Notebook on a nanobody against a MaoC family dehydratase

The most distinctive residue of this site was a strand glutamate of the target, which a single loop of the binder met with three consecutive residues. The target was a MaoC family dehydratase from Pseudonocardia, and the sequence used may be one domain of it. The binder was a nanobody of 112 residues. Both chains are numbered sequentially as shown, so the binder's numbers do not follow an antibody scheme.

Target sequence: MTRTFSQQDMDDFGVASGGTGLIHTEPEFAAATPFGKTLVQGVYLLAVIEKELYARVPEWAARGSLEVKFVSPVTEGTPFTVEITDVDGGWEILAATPAGPAVVGAARLRPA

Starting binder sequence: EVQLVESGGGLVQAGGSLRLSCVASGIIGDDQVFAWYRQPPGNERDWVATIGEETILYADSVKGRFTVSRDNAKNTLYLQMNSLEPEDTATYYCWDVDDNIWGQGTLVTVSS

In silico complex, binder last:
Amino acid sequence: MTRTFSQQDMDDFGVASGGTGLIHTEPEFAAATPFGKTLVQGVYLLAVIEKELYARVPEWAARGSLEVKFVSPVTEGTPFTVEITDVDGGWEILAATPAGPAVVGAARLRPA
Amino acid sequence: EVQLVESGGGLVQAGGSLRLSCVASGIIGDDQVFAWYRQPPGNERDWVATIGEETILYADSVKGRFTVSRDNAKNTLYLQMNSLEPEDTATYYCWDVDDNIWGQGTLVTVSS
């Protein structure tokens, strides 16, 4: 799955979630940083990954366990690709942009 | 103290092939995520590829020409580079994404 995040998407998510720091919502503030653009909220990236897991994995809501590391930022308008791959004992999560891995981790089901 | 040592760089003519190695001193097996980056002279580092347990991702600029692989018995990652172009000239770095450890780099020069 691949998508982008517009400034409007991030502003709307900030209102809904409380993630309204200047680095996420103010392009002029972000332009002064090394990133040059606003950054997608970490929780928003997680929400996208969780949505893919809900769609793929039966019982995810009741039994899912997701552990990730945020290893690079994702800027406004940059393609974000989520790969979920079957591995022994669960699923490998690799999400990347053209700049490299952004979120890495693992998903599994807790015992019933 | 995990350390990464890249090798295999050198001078090669356009159209040629080269295989880079990255030897780690303590890679923990199958689930460790690694990446290759390259830094052209005078430029920022560019992502090349990421390899996880089962997932492999490539930058668009190298798809079909470069192949990443791993040999866990030797604690070694490989980057096979085919159909090399002068634009591939860079210092190539191996990155342990999970532990945030970089190698020292190996220089690849592609002449026309």
């Amino acid at each position: 799955m691949t998508r982008t995040f517009s400034q409007q998407d991030m502003d709307d998510f900030g209102v809904a979630s409380g993630g309204t720091g200047l680095i996420h919502t103010e392009p002029e503030f972000a332009a002064a940083t090394p990133f040059g653009k606003t950054l997608v909220q970490g929780v928003y990236l997680l929400a996208v990954i969780e949505k893919e897991l809900y769609a793929r994995v039966p019982e995810w809501a009741a039994r899912g366990s997701l552990e990730v590391k945020f290893v690079s930022p994702v800027t406004e308008g940059t393609p974000f690709t989520v790969e979920i791959t079957d591995v022994d004992g669960g699923w490998e999560i690799l999400a990347a942009t053209p700049a490299g891995p952004a979120v890495v981790g693992a998903a599994r089901l807790r015992p019933a | 103290e995990v350390q990464l040592v890249e090798s295999g760089g050198g001078l090669v003519q356009a159209g040629g092939s080269l295989r880079l190695s990255c030897v780690a001193s303590g890679i923990i097996g199958d689930d460790q995520v690694f990446a290759w980056y390259r830094q052209p002279p005078g430029n920022e580092r560019d992502w090349v590829a990421t390899i996880g347990e089962e997932t492999i991702l490539y930058a668009d600029s190298v798809k079909g020409r470069f192949t990443v692989s791993r040999d866990n018995a030797k604690n070694t990652l490989y980057l096979q580079m085919n159909s090399l172009e002068p634009e591939d000239t860079a210092t190539y770095y191996c990155w342990d994404v999970d532990d945030n450890i970089w190698g020292q780099g190996t220089l690849v020069t592609v002449s026309s």

That glutamate was Glu92 of the target. In the starting design, binder residues Glu53, Glu54 and Thr55, all in CDR2, each made a backbone hydrogen bond to it. Other target acids, Glu83, Asp86 and Asp88, lay nearby, while Lys69 was the only basic residue at the site. The rest was largely apolar: Val71, Leu94 and Val104, and a loop running from Pro98 to Pro101. The binder's framework residues Tyr37 and Trp47 held that loop, with Trp95 of CDR3 against Pro101.

The structures were predicted, and so was every verdict on binding, which rests on how well a structure prediction model rated the interface; nothing here was measured. The starting design was the first baseline. Each variant was built on the current baseline and replaced it only if predicted to bind better.

The first variant carried Leu57 to Tyr, at the end of CDR2. If the binder took on this mutation, its engagement with the target would likely be severely impaired. In the baseline, Leu57 rested against the target's Glu83. With Tyr57, the model gave no placement it could trust, so the new contacts are unknown. The larger aromatic side chain may not have fitted the space that leucine filled. The baseline stayed as it was.

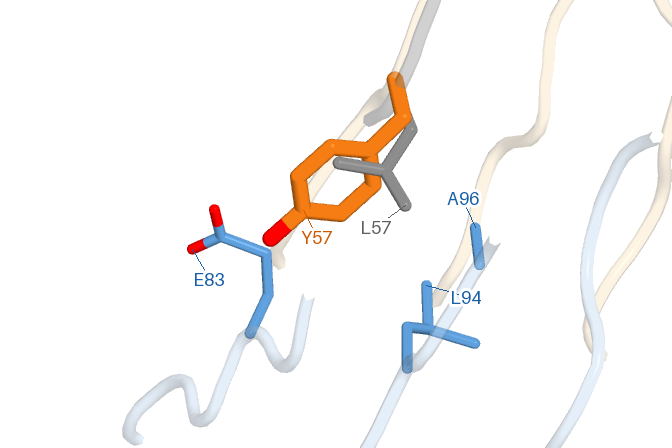
Close-up of Leu57 to Tyr laid onto the earlier design's pose, with the old side chain gray, the new one orange, and target residues Glu83, Leu94 and Ala96 blue. In every panel, a dashed line is a polar contact in that particular model; only those that persist from model to model count as bonds in the text.

Next came Glu53 to Ser, in the middle of CDR2. I'd call Glu53 to Ser a loser for binding the target, by prediction, though not a drastic one. Glu53 had lain against the target's Val87 while its backbone bonded to Glu92. Ser53 kept that backbone bond and added a side-chain hydrogen bond to Glu92, but no longer touched Val87. Serine is probably too short to replace the lost contact, and the extra bond did not make up for it in the prediction. The baseline was kept.

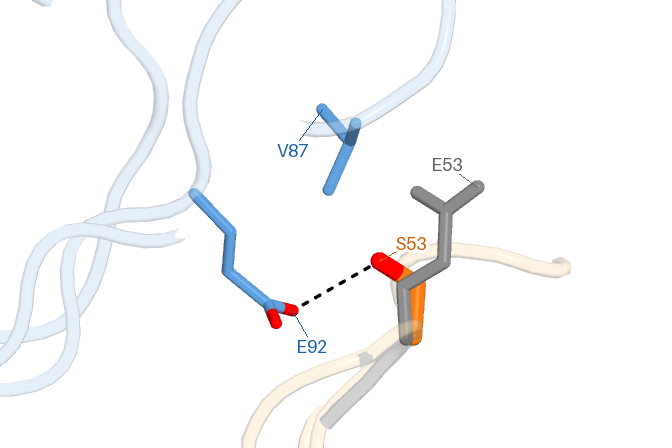
Close-up of Glu53 to Ser, with target residues Val87 and Glu92 drawn.

The third variant tested Thr50 to Asp, at the start of CDR2. Bottom line on Thr50 to Asp: much poorer predicted binding. Thr50 had sat against Pro101 of the target's loop. No reliable arrangement was predicted for Asp50. A likely reason is that aspartate put a negative charge beside a proline, which offers nothing to pair with it. The mutation was not carried forward.

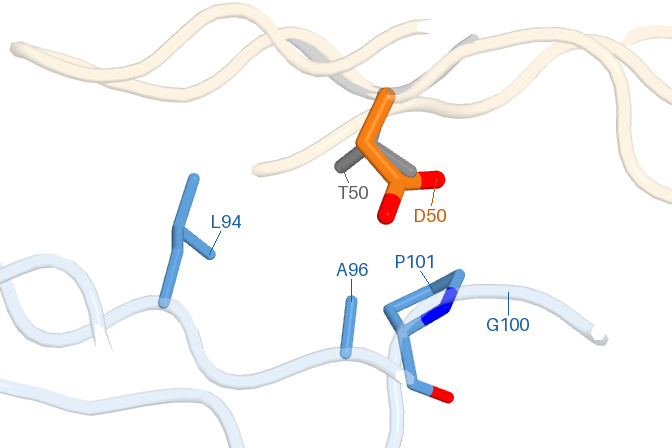
Close-up of Thr50 to Asp laid onto the earlier design's pose, with target residues Leu94, Ala96, Gly100 and Pro101 drawn.

Two CDR2 mutations followed together, Thr50 to Gly and Glu54 to Asp. The double variant was scored against the running best, and its predicted binding was judged far worse. Thr50 had touched Pro101, while Glu54 had touched Val87 and made a backbone bond to Glu92. Neither replacement was placed with confidence. Glycine has no side chain to offer Pro101, and aspartate is shorter than glutamate, so either could have contributed; this variant cannot divide the blame. The baseline stood.

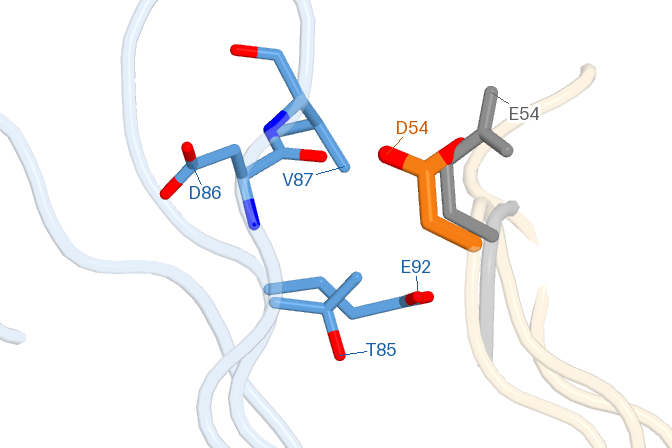
Close-up of Glu54 to Asp laid onto the earlier design's pose, with target residues Thr85, Asp86, Val87 and Glu92 drawn.

Gly52 to Asp came next, just ahead of the residues that bonded to Glu92. Predicted affinity class for Gly52 to Asp: strongly compromised. Gly52 had only grazed the target's Glu92 and Leu94. The model could not settle where Asp52 would go. Adding a side chain where there had been none, and a negative one near Glu92, probably brought crowding and repulsion. The baseline remained in use.

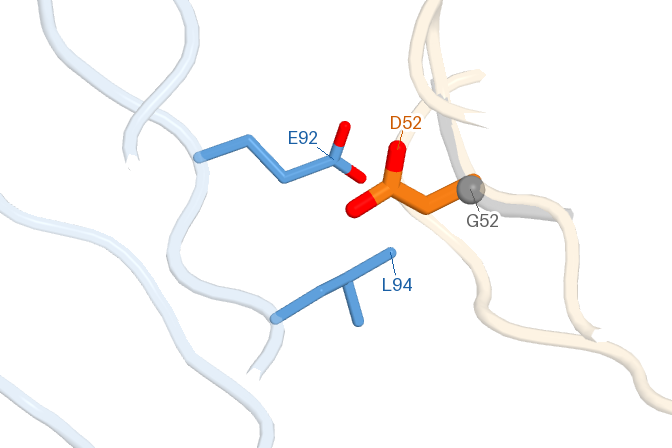
Close-up of Gly52 to Asp laid onto the earlier design's pose, with target residues Glu92 and Leu94 drawn.

Attention moved to CDR3 with Val97 to Asn. If the binder took on this mutation, its engagement with the target would likely be badly impaired. Val97 had nestled among the target's Val71, Pro101 and Val104, an apolar group. The contacts of Asn97 could not be predicted with confidence. The likely problem is polarity, since asparagine would have to give up water to sit among such neighbors. The starting design was still the baseline.

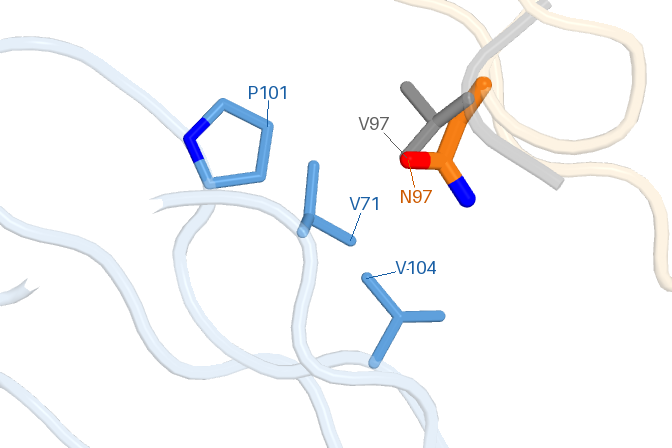
Close-up of Val97 to Asn, with target residues Val71, Pro101 and Val104 drawn.

The next variant paired Thr50 to Asn in CDR2 with Asp98 to Leu in CDR3. I'd call the pair a clear loser for binding the target, again as a prediction. Thr50 had touched Pro101; Asp98 had formed a salt bridge with the target's Lys69 as well as a backbone hydrogen bond to it. Neither new residue had a dependable position. Leucine cannot form a salt bridge, which may have mattered, but the two changes were not separated. Neither was kept.

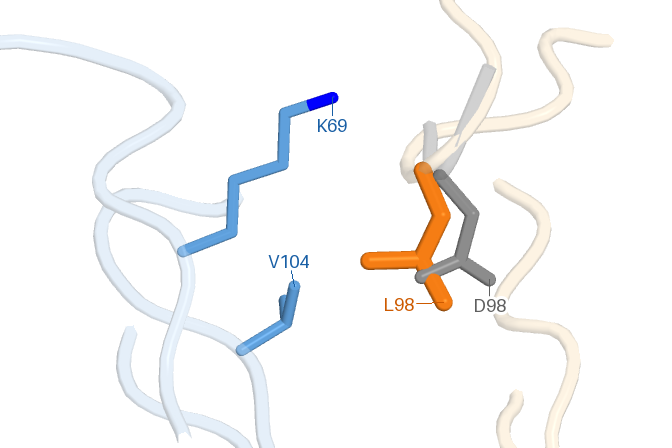
Close-up of Asp98 to Leu, with target residues Lys69 and Val104 drawn.

Glu54 to Trp was then tried alone in CDR2. Bottom line on Glu54 to Trp: much poorer predicted binding. The glutamate had lain on the target's Val87, with a backbone bond to Glu92. For Trp54 the model offered no trustworthy contacts. Tryptophan is far bulkier than glutamate, and this part of the loop may have had no room for it. The baseline did not change.

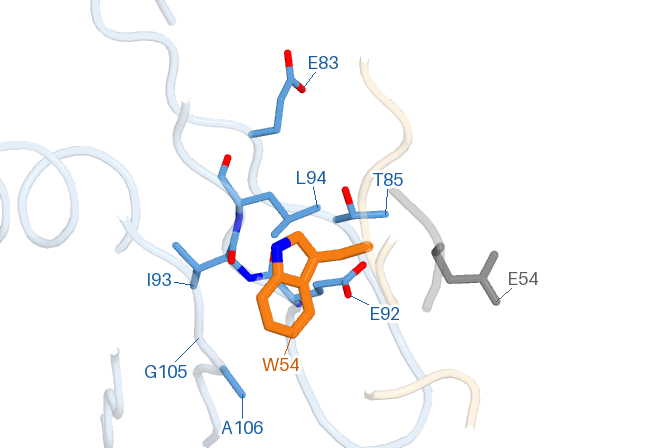
Close-up of Glu54 to Trp laid onto the earlier design's pose, with target residues Glu83, Thr85, Glu92, Ile93, Leu94, Gly105 and Ala106 drawn.

At the neighboring position, the variant carried Thr55 to Arg. It was scored against the running best, and its predicted binding was judged far worse. Thr55 was among the busiest binder residues: it touched the target's Glu83 and Leu94, hydrogen-bonded to Thr85 and Glu92, and added a backbone bond to Glu92. Arg55 could not be placed reliably. Its positive charge should have suited the acids nearby, so its much greater size is the likelier fault. The mutation was dropped.

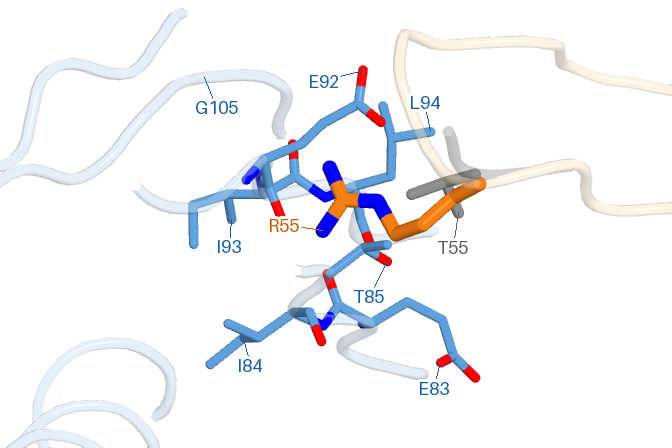
Close-up of Thr55 to Arg laid onto the earlier design's pose, with target residues Glu83, Ile84, Thr85, Glu92, Ile93, Leu94 and Gly105 drawn.

Two more CDR2 mutations were combined, Glu53 to Tyr and Thr55 to Ala. Predicted affinity class for the pair: severely compromised. Glu53 had contributed its contact with Val87 and its backbone bond to Glu92, and Thr55 its bonds to Thr85 and Glu92. No firm contacts were predicted for Tyr53 or Ala55. Alanine cannot make threonine's side-chain hydrogen bonds, a plausible part of the loss, though tyrosine's share is unknown. The baseline was retained.

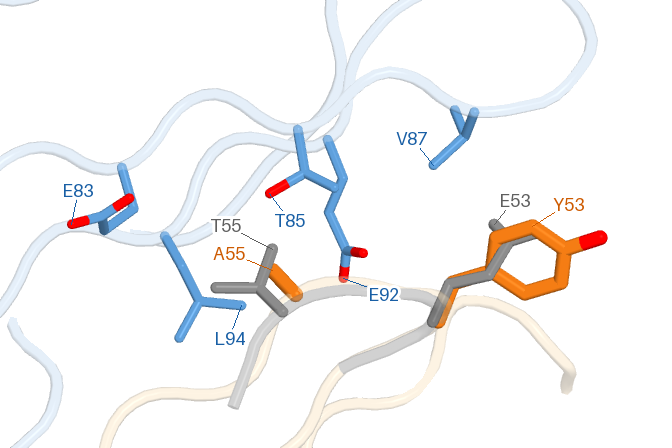
Close-up of Thr55 to Ala and Glu53 to Tyr, with target residues Glu83, Thr85, Val87, Glu92 and Leu94 drawn.

Thr55 to Ile tested the same position by itself. If the binder took on this mutation, its engagement with the target would likely be greatly impaired. Isoleucine is branched like threonine but has no hydroxyl, so it could not replace the side-chain hydrogen bonds to the target's Thr85 and Glu92. That loss is the probable reason, although no confident structure showed what Ile55 did instead. The baseline was unchanged.

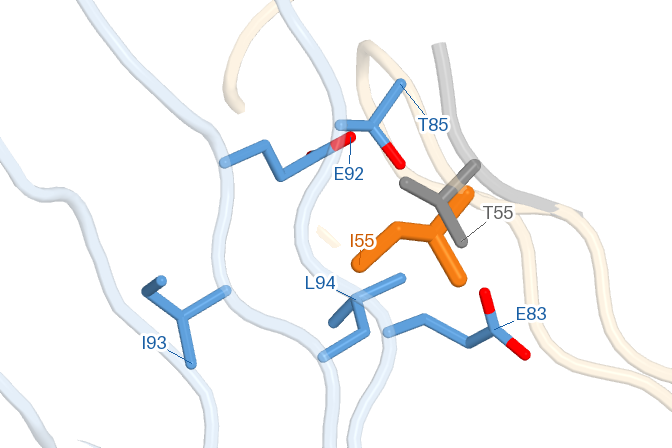
Close-up of Thr55 to Ile laid onto the earlier design's pose, with target residues Glu83, Thr85, Glu92, Ile93 and Leu94 drawn.

In CDR1, the mutation was Val33 to Pro. I'd call Val33 to Pro a heavy loser for binding the target, on the prediction. Val33 had rested against the target's Leu94 and Val104. Pro33 is also apolar, yet its placement was too uncertain to read. Proline's rigid ring restricts the backbone, which may have disturbed the loop. The starting design remained the baseline.

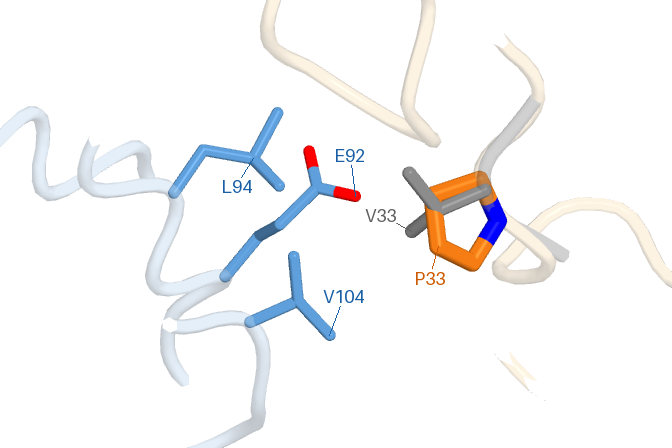
Close-up of Val33 to Pro laid onto the earlier design's pose, with target residues Glu92, Leu94 and Val104 drawn.

Ile56 to Lys changed a CDR2 residue that had no steady contact with the target. Bottom line on Ile56 to Lys: improved predicted binding. Lys56 made no steady contact either, so the contacts do not explain the gain. One possibility is that a positive charge is favorable at a distance from so acidic a target surface. The mutation was carried forward, and the design with Lys56 became the baseline.

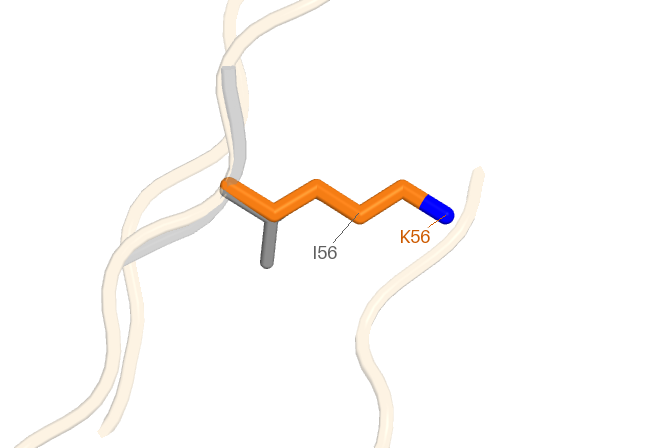
Close-up of Ile56 to Lys, with no target residue close enough to be drawn.

On that new baseline, two CDR3 mutations were made together, Val97 to Met and Asp98 to Glu. The variant was scored against the running best, and its predicted binding was judged far worse. Val97 had been touching Val71 and Pro101, and Asp98 had held Lys69 by a salt bridge and a backbone bond. Neither replacement found a credible place. Both kept the general character of the original but were longer, so length may have been the trouble; which one mattered more cannot be told. The baseline with Lys56 stayed.

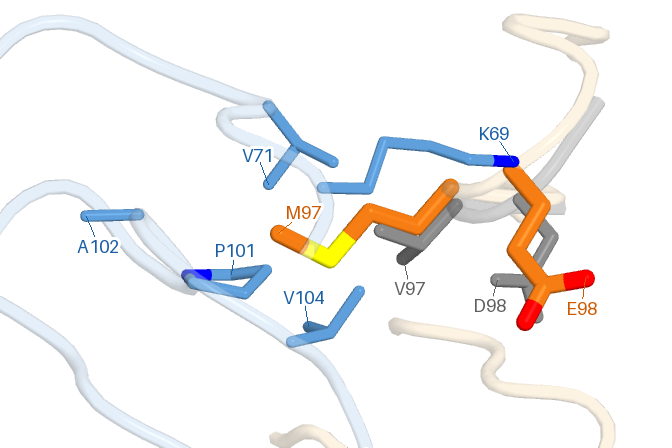
Close-up of Val97 to Met and Asp98 to Glu laid onto the earlier design's pose, with target residues Lys69, Val71, Pro101, Ala102 and Val104 drawn.

Glu54 to Trp was repeated, now with Lys56 present. Predicted affinity class for Glu54 to Trp: strongly compromised. This time the contacts could be read. Trp54 still touched the target's Val87 and kept the backbone bond to Glu92, but the neighboring Glu53 lost its own contact with Val87. The bulky tryptophan may have displaced its neighbor, though that one loss hardly accounts for so large a drop. The baseline was left alone.

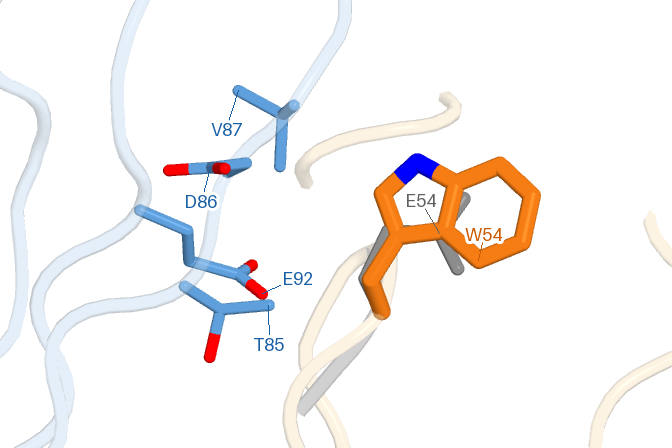
Close-up of Glu54 to Trp, with target residues Thr85, Asp86, Val87 and Glu92 drawn.

The next variant joined Asp31 to Lys in CDR1 with Glu53 to Arg in CDR2. If the binder took on both mutations, its engagement with the target would likely be enhanced. Asp31 had only brushed Glu92, and Lys31 made no steady contact. Arg53 kept both the touch on Val87 and the backbone bond to Glu92, and its side chain gained a hydrogen bond to the backbone of the target's Asp88. Replacing two negative charges with positive ones near target acids probably helped, but the pair was not tested apart. Both were carried forward, joining Lys56 in the baseline.

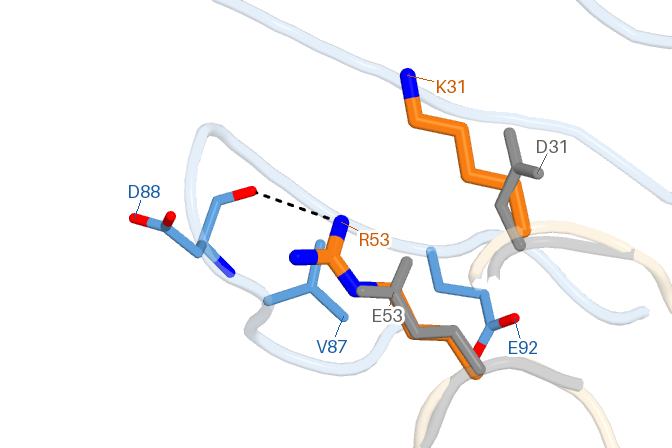
Close-up of Glu53 to Arg and Asp31 to Lys, with target residues Val87, Asp88 and Glu92 drawn.

Gly52 to Ala revisited the glycine in CDR2. I'd call Gly52 to Ala a loser for binding the target, as predicted, by a plain margin. Where Gly52 had barely reached Glu92 and Leu94, Ala52 pressed against Glu92. An added contact did not bring a better prediction; even a methyl group may have been crowded there. The glycine was kept.

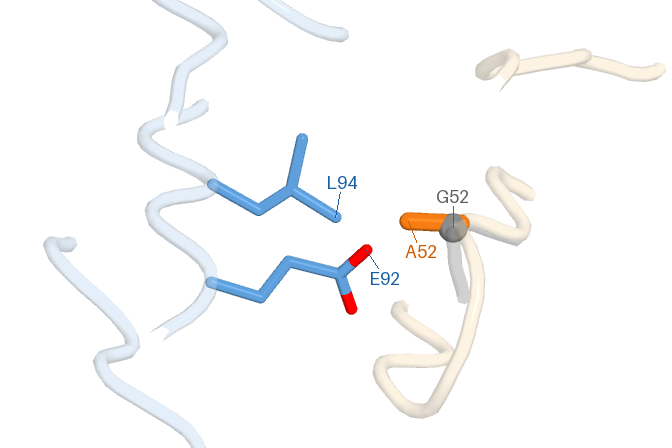
Close-up of Gly52 to Ala, with target residues Glu92 and Leu94 drawn.

The best design was therefore the starting nanobody with Asp31 to Lys, Glu53 to Arg and Ile56 to Lys. It was predicted to bind far better than the start, with moderate confidence in its modelled interface. Whether it binds in reality is unknown.

Final binder sequence: EVQLVESGGGLVQAGGSLRLSCVASGIIGDKQVFAWYRQPPGNERDWVATIGRETKLYADSVKGRFTVSRDNAKNTLYLQMNSLEPEDTATYYCWDVDDNIWGQGTLVTVSS

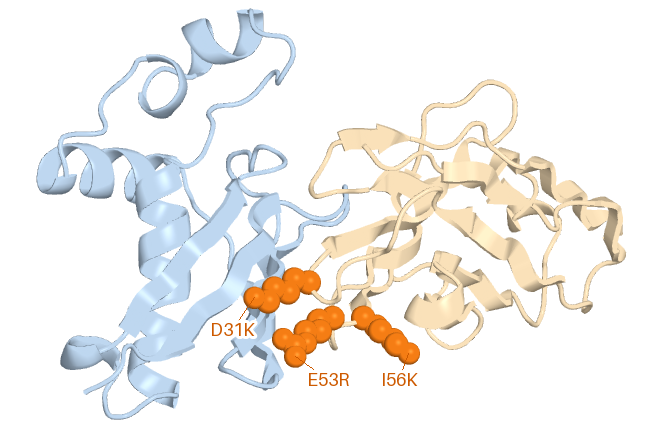
The whole final complex, with the target pale blue, the binder pale orange, and the side chains that differ from the start shown as orange spheres.

Taken together, the predictions favored a binder whose CDR2 lay closely along the target's Glu92, with residues 53, 54 and 55 all bonding to it through their backbones. Position 55 favored threonine, small and able to hydrogen-bond to Thr85 and Glu92; isoleucine lacked the polar group and arginine was much larger. Position 52 favored glycine, as both alanine and aspartate were predicted to weaken binding. Position 54 favored glutamate over tryptophan, whereas aspartate was tried only beside another change.

At position 53, a long side chain that reached Val87 looked better than serine. Arginine also reached the backbone of Asp88, but its benefit was never separated from that of Lys31. Lysine at position 56 was favored on its own, without a contact to explain it. Positive charge around the rim of this acidic site is thus a reasonable idea to test, not a settled rule.

The apolar part of the target asked for side chains that fitted closely. Leucine at 57 was favored over tyrosine, valine at 33 over proline, and valine at 97 over asparagine. Threonine at 50, against Pro101, was favored over aspartate; glycine and asparagine there were tried only in pairs. Aspartate at 98 suited Lys69, the site's one basic residue, but its replacements also came only with other changes. Tyr37, Trp47 and Trp95 held the loop from Pro98 to Pro101 in the final model and were never varied, so their importance is inferred from contacts alone. What the predictions advised against was bulk in the tight middle of CDR2, negative charge at positions 50 and 52, and a polar side chain at position 97 among the target's apolar residues.